The target is an SCP2 domain-containing protein from Bacillales.

Target sequence: MRFARPSTEEVFAMIDAALKHDPAAAKGKEGVYQFDLQGEDGGIFQMIIDENGGRAVKGAEKEPNVILILEADHFKDLVAKELNPTVAFMSGKLKIKGNMGLALKLQTLLNSVNF

Starting nanobody, numbered sequentially along the chain: QVQLVETGGGLVQPGGSLRLSCTASGFISNLQFMRWVRQAPGKGLEWLSGINIVTGLTTYADSVKGRFTISRDNAKNTLYLQMNSLQPDDTAVYFCAAYRPRGSGGGGPNEPRDYWGQGTQVTVSS

Computed backbone of the complex, before any changes:
Amino acid sequence: MRFARPSTEEVFAMIDAALKHDPAAAKGKEGVYQFDLQGEDGGIFQMIIDENGGRAVKGAEKEPNVILILEADHFKDLVAKELNPTVAFMSGKLKIKGNMGLALKLQTLLNSVNF
Amino acid sequence: QVQLVETGGGLVQPGGSLRLSCTASGFISNLQFMRWVRQAPGKGLEWLSGINIVTGLTTYADSVKGRFTISRDNAKNTLYLQMNSLQPDDTAVYFCAAYRPRGSGGGGPNEPRDYWGQGTQVTVSS
Repeated sequence: MRFARPSTEEVFAMIDAALKHDPAAAKGKEGVYQFDLQGEDGGIFQMIIDENGGRAVKGAEKEPNVILILEADHFKDLVAKELNPTVAFMSGKLKIKGNMGLALKLQTLLNSVNF
Repeated sequence: QVQLVETGGGLVQPGGSLRLSCTASGFISNLQFMRWVRQAPGKGLEWLSGINIVTGLTTYADSVKGRFTISRDNAKNTLYLQMNSLQPDDTAVYFCAAYRPRGSGGGGPNEPRDYWGQGTQVTVSS
């Protein structure tokens, strides 16, 4: 069977579980982070973080404070720490709309979650 | 480099239960997570459940939540899937898969990130 890596749905399910398991890890990073993932295995996903913790969902449940636009495969590389976020942004692989400060907080949050 | 062997498939009646096993061998250090995926006849692959090897956190697809339970015996390097309340539309080949990210100290630049077993058939029929 052909499987290169976990599906985007699977990755976001793992993110959701991690956020619910350790709500304190999301403290200080409140906001709605939308991921517009392009290409094969793409889609719209959100991380939603409030004062009580975080969760991740498929779709656009809330109005986003920041939108990250990139290929699904590049997102998986970022999560796996195989692509540097600064390099991705500077090369045009990652586009960011909205609150840039939240985008930087997202990098810190994802570094604390094991994938 | 990593071999995965699924066992425990078979024929069950609707409402029945099965436990699948997947034993990992070979170069298994730094596996990040393992998971179960199935393929029903004439259909694509459907992810069912996963477990993060490092944290122990589990996830489930909505279609199996409450009926299937993933677990792992670290000492035996064996992944399990307990399947309850089986119905005919659960009929499929069930695959075990393991993931190791590149750059995690697990393998060279050309090593695959994903490893798969050959699958085990589950048939639910009266």

Every statement about binding rests on a prediction of the interface, with structures and outcomes alike computed rather than measured.

## Mutant 1: L57Y

L57Y, in CDR2, is predicted to weaken binding relative to the starting design, which serves as the reference. Binder L57 rests against A18 and H21 on a target helix, whereas the mutant cannot be placed reliably. The larger, more polar tyrosine may fit this patch less well than leucine.

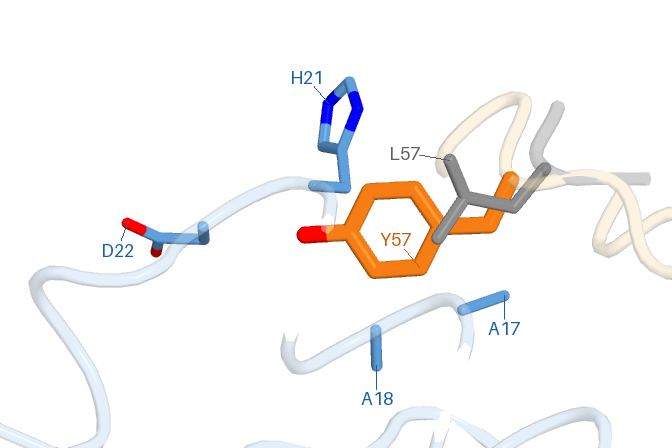
L57Y with target A17, A18, H21 and D22, showing the old side chain in gray, the new one in orange and target residues in blue. In every panel, a dashed line is a polar contact in that particular model; the text counts only contacts that most of the models share.

## Mutant 2: L57N

With L57N, predicted affinity decreases sharply. No dependable model shows what becomes of the leucine's contacts with target A18 and H21. Since both tyrosine and the small, polar asparagine fall short, the site probably prefers a medium-sized aliphatic group, and L57 stays.

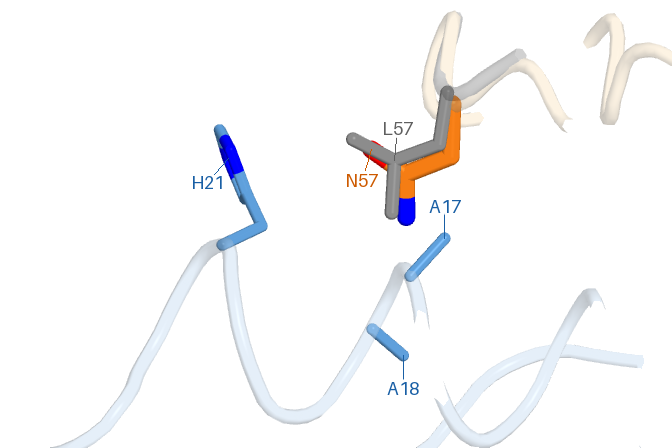
L57N, overlaid on the reference pose, with target A17, A18 and H21.

## Mutant 3: R113H

The CDR3 edit R113H is predicted to impair binding. Binder R113 forms salt bridges with target D77 and E82 while lying against the like-charged target R5. The mutant's geometry is uncertain, but a shorter, mostly neutral histidine is unlikely to maintain those bridges.

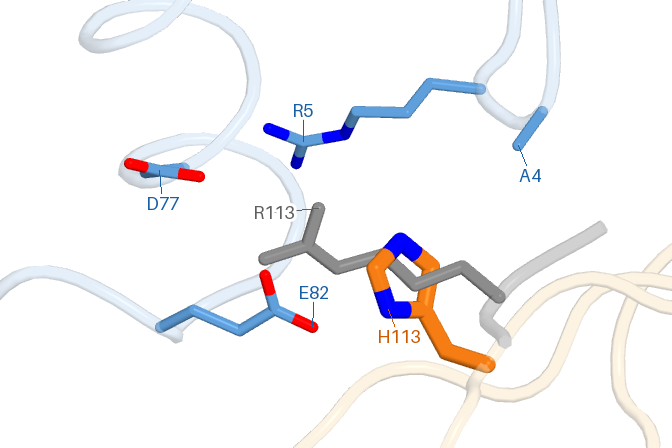
R113H with target A4, R5, D77 and E82.

## Mutant 4: R35I

The R35I mutant, altered in CDR1, is expected to be a much weaker binder. In the reference, R35 contacts target P6 and E10 and forms a salt bridge with the latter. Isoleucine cannot pair with a carboxylate, which may account for the loss, although its own contacts are unresolved.

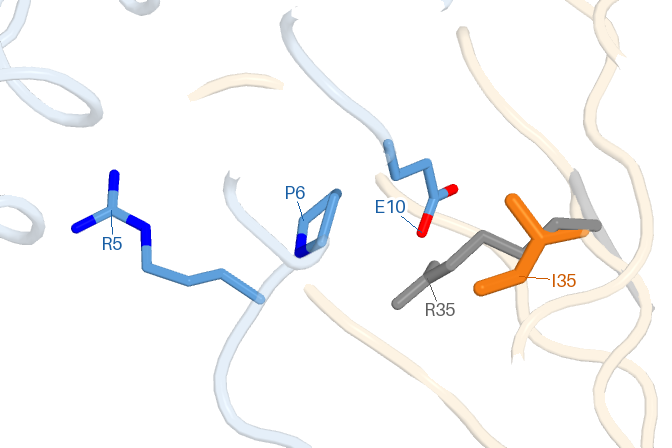
R35I, superimposed on the reference pose, with target R5, P6 and E10.

## Mutant 5: R113Q

R113Q is predicted to diminish binding. The mutant has no reliable placement, but neutral glutamine would remove both the repulsion from target R5 and the salt bridges to target D77 and E82. Together with the histidine result, this suggests that the bridges outweigh the repulsion, and binder R113 is retained.

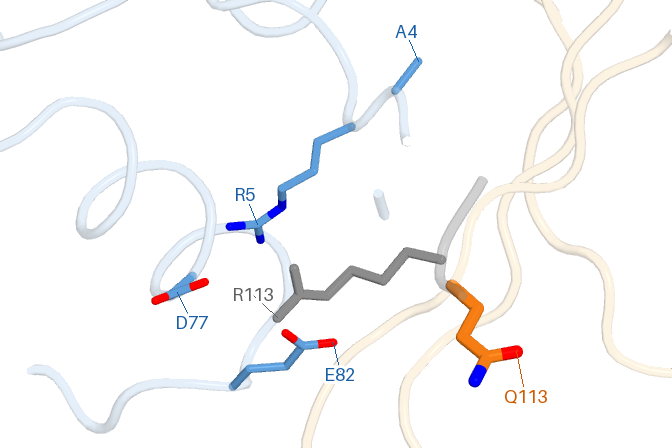
R113Q alongside target A4, R5, D77 and E82.

## Mutant 6: Q32Y

Predicted affinity decreases with Q32Y in CDR1. Binder Q32 lies against target F115 and hydrogen bonds to its backbone. A rigid aromatic ring may be harder to accommodate there than a flexible polar chain, though the mutant's model is too uncertain to show this. The starting design remains the reference.

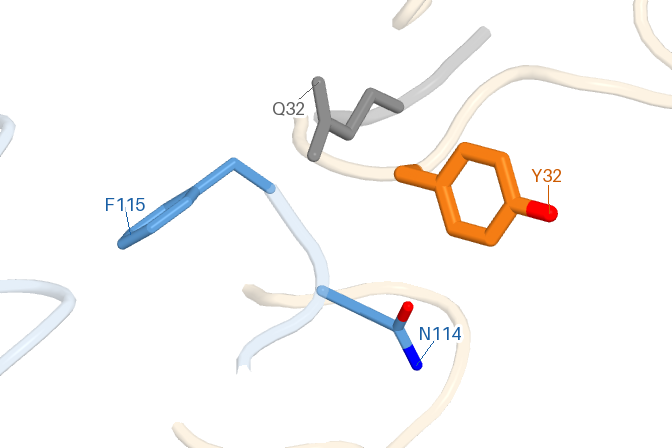
Q32Y with target N114 and F115.

## Mutant 7: T55N

T55N, in CDR2, is predicted to strengthen binding greatly. Threonine and asparagine both only graze target N114, so the local contacts do not explain the gain. Elsewhere, binder D114 gains a hydrogen bond between its backbone and that of target A4, while binder Y99 loses contact with target R5, which may reflect a small shift in docking. This mutant becomes the reference.

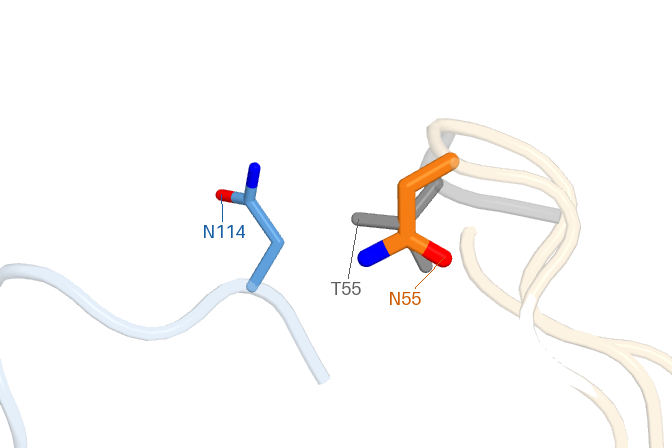
T55N with target N114.

## Mutant 8: R102K

The CDR3 edit R102K is predicted to impair binding severely. Binder R102 sits against target E82 and hydrogen bonds to it through the binder backbone, while the lysine mutant yields no trustworthy arrangement. Because lysine keeps the positive charge, arginine's reach or flat guanidinium group may be what matters. R102 is kept.

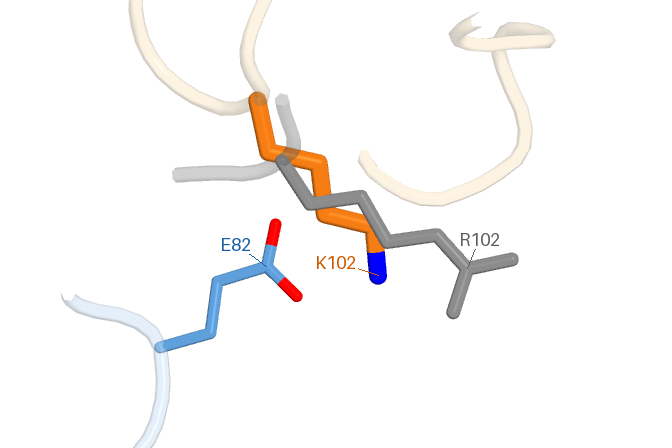
R102K with target E82.

## Mutant 9: V54K

V54K, in CDR2, is expected to give a weaker binder than the T55N reference. Valine only brushes target N114, whereas lysine makes fuller contact, and binder F33 gains contact with target F115. However, the backbone hydrogen bond between binder D114 and target A4 disappears, possibly costing more than the new contacts supply. The edit is not kept.

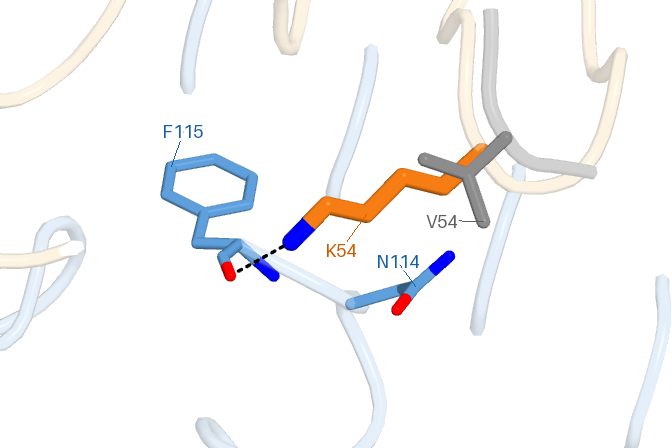
V54K with target N114 and F115.

## Mutant 10: D114E

Predicted affinity decreases steeply with D114E in CDR3. Binder D114 contacts target A4 and R5 and shares a backbone hydrogen bond with A4, but glutamate keeps only the packing against A4. Binder Q32 also loses its hydrogen bond to target F115, and binder L57 and R113 lose contact with target A18 and R5, respectively. The charge is unchanged, so the extra methylene probably disturbs a close fit.

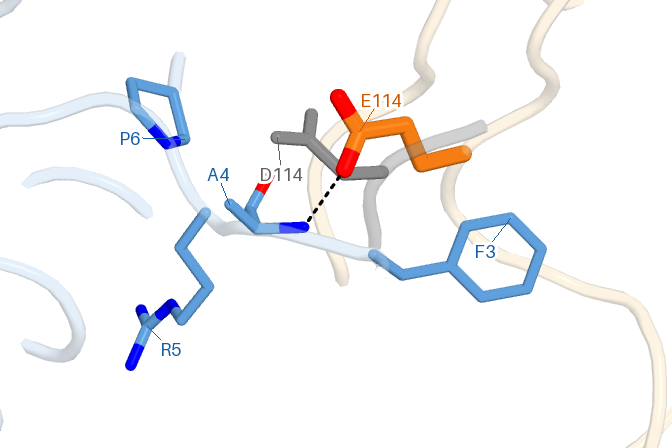
D114E with target F3, A4, R5 and P6.

## Mutant 11: R35E

R35E is predicted to weaken binding markedly. The edit removes the arginine that contacts target P6 and pairs with target E10. The mutant cannot be docked with confidence, but a negative charge here would be expected to repel E10. The reference still carries T55N alone.

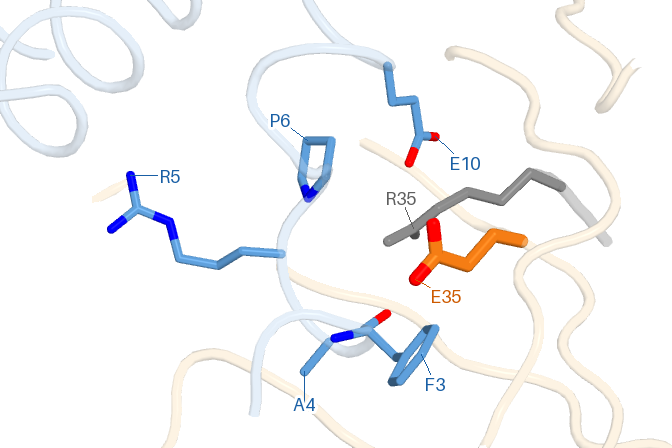
R35E with target F3, A4, R5, P6 and E10.

## Mutant 12: Q32K

Q32K is predicted to improve binding. Lysine keeps the contact with target F115 but gives up glutamine's hydrogen bond to its backbone, so the contacts alone do not explain the result. F115 ends the target chain as modelled, and lysine, unlike glutamine or tyrosine, might be drawn by its charge to the terminal carboxylate. Q32K joins T55N in the reference.

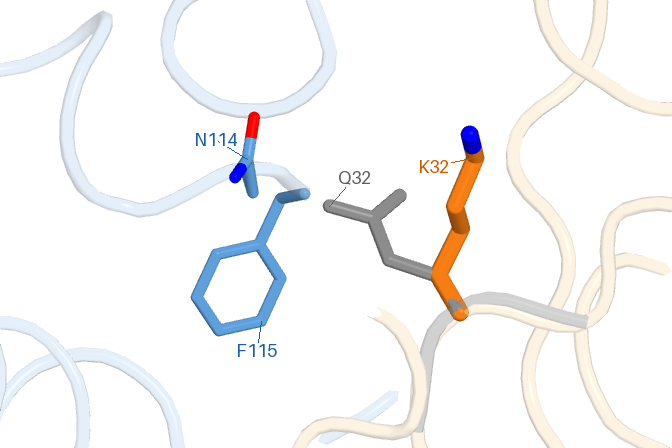
Q32K with target N114 and F115.

## Mutant 13: V54K

On the reference carrying Q32K and T55N, V54K leaves predicted affinity essentially unchanged. Here valine sits against target N114 and lysine only skims it, the reverse of the earlier comparison. Lysine offers no predicted advantage in either background, and binder V54 stays.

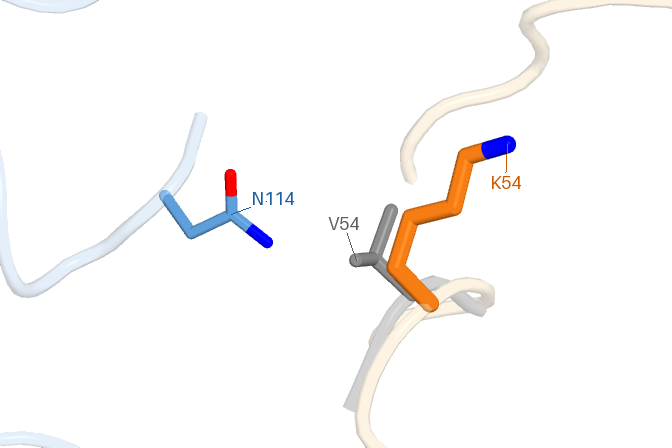
V54K with target N114.

## Mutant 14: F33M

The CDR1 edit F33M is predicted to boost binding. In the reference, F33 contacts target M14, whereas methionine meets target P6 and F115. Binder R35 loses its packing against target E10 but keeps the salt bridge. A flexible hydrophobic chain may settle between P6 and F115 more easily than a ring, although phenylalanine also reaches both in the starting design. F33M is carried forward.

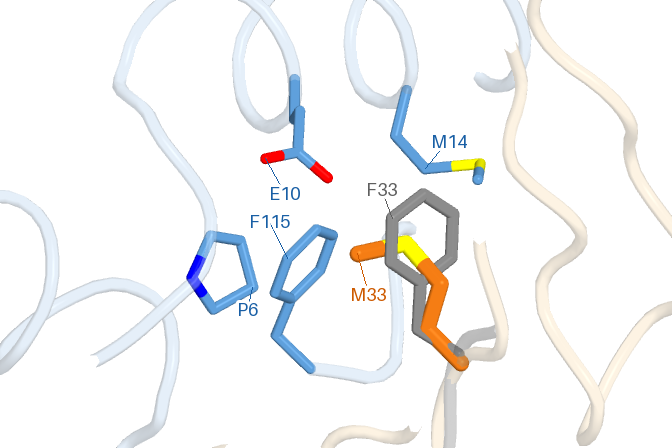
F33M with target P6, E10, M14 and F115.

## Mutant 15: R35V

The R35V mutant is expected to be a far weaker binder than the updated reference. Arginine again supplies contact with target P6 and a salt bridge to target E10, while valine's position is undetermined. Isoleucine, glutamate and valine all bring large predicted losses, consistent with a need for a long, positively charged side chain.

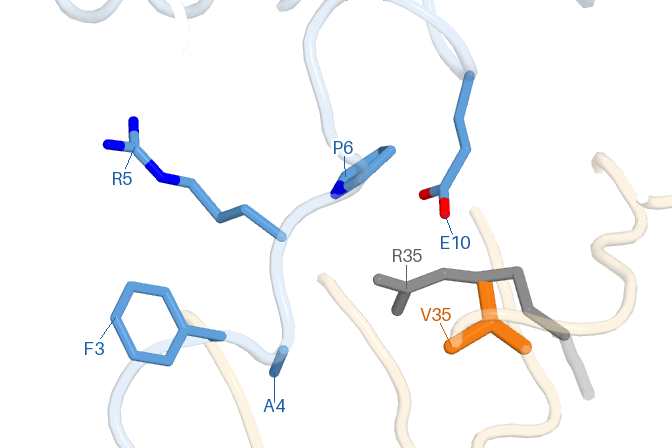
R35V with target F3, A4, R5, P6 and E10.

## Mutant 16: D114E

In the background of Q32K, F33M and T55N, D114E is predicted to diminish binding. Glutamate still contacts target A4 and R5 but lacks aspartate's hydrogen bonds to their backbones, and binder W47 loses contact with target A13. The penalty is milder than before, perhaps because more of the interface survives. Binder D114 is retained.

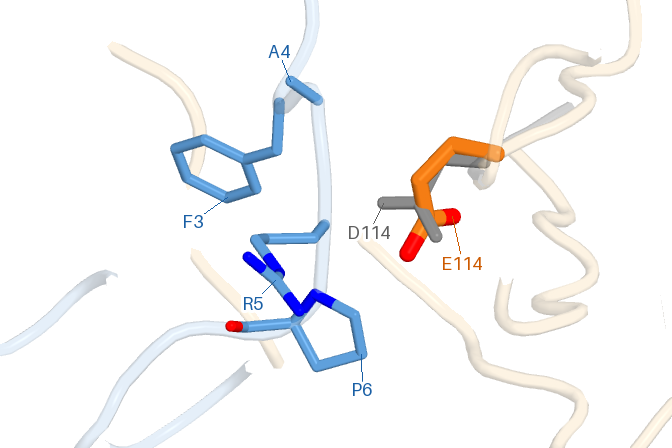
D114E alongside target F3, A4, R5 and P6.

## Final design and target preferences

The best design carries Q32K, F33M and T55N. Its interface is modelled with confidence, and it is expected to be a much stronger binder than the starting nanobody.

Final sequence: QVQLVETGGGLVQPGGSLRLSCTASGFISNLKMMRWVRQAPGKGLEWLSGINIVNGLTTYADSVKGRFTISRDNAKNTLYLQMNSLQPDDTAVYFCAAYRPRGSGGGGPNEPRDYWGQGTQVTVSS

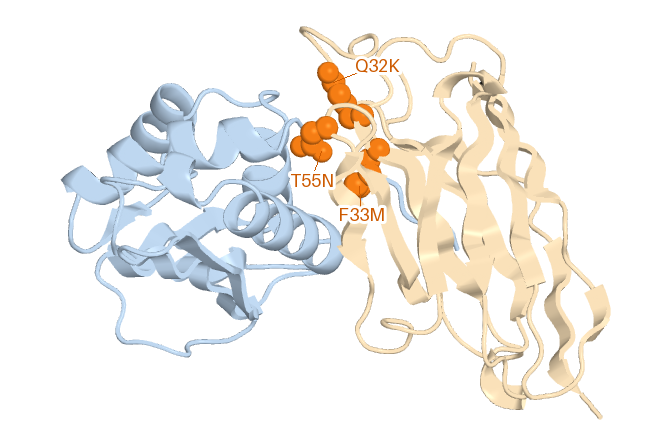
The final complex, with the target in pale blue, the binder in pale orange and the side chains changed by Q32K, F33M and T55N as orange spheres.

The predictions favor a binder that meets the target's acidic residues with arginines: R35 for target E10, R113 for target D77 and E82, and R102 beside target E82. They also favor the short aspartate at binder position 114, where the residue hydrogen bonds to the backbone of target A4 and R5.

For nonpolar packing, the preferred residues are binder L57, against target A17, A18 and H21, and binder M33, against target P6 and F115. Near the end of the target chain, binder N55 gives the largest predicted gain and binder K32 a further one, though neither has a clear structural explanation. Binder framework residues L45 and W116 cover the target's N-terminal residues, and W47 lies along the helix at target E9, E10 and A13, but no mutant tests their importance.

The predictions argue against replacing the interface arginines, even with lysine at binder position 102, and against lengthening binder D114 to glutamate. They also disfavor tyrosine or asparagine at binder position 57 and tyrosine at 32, and show no benefit from lysine at 54.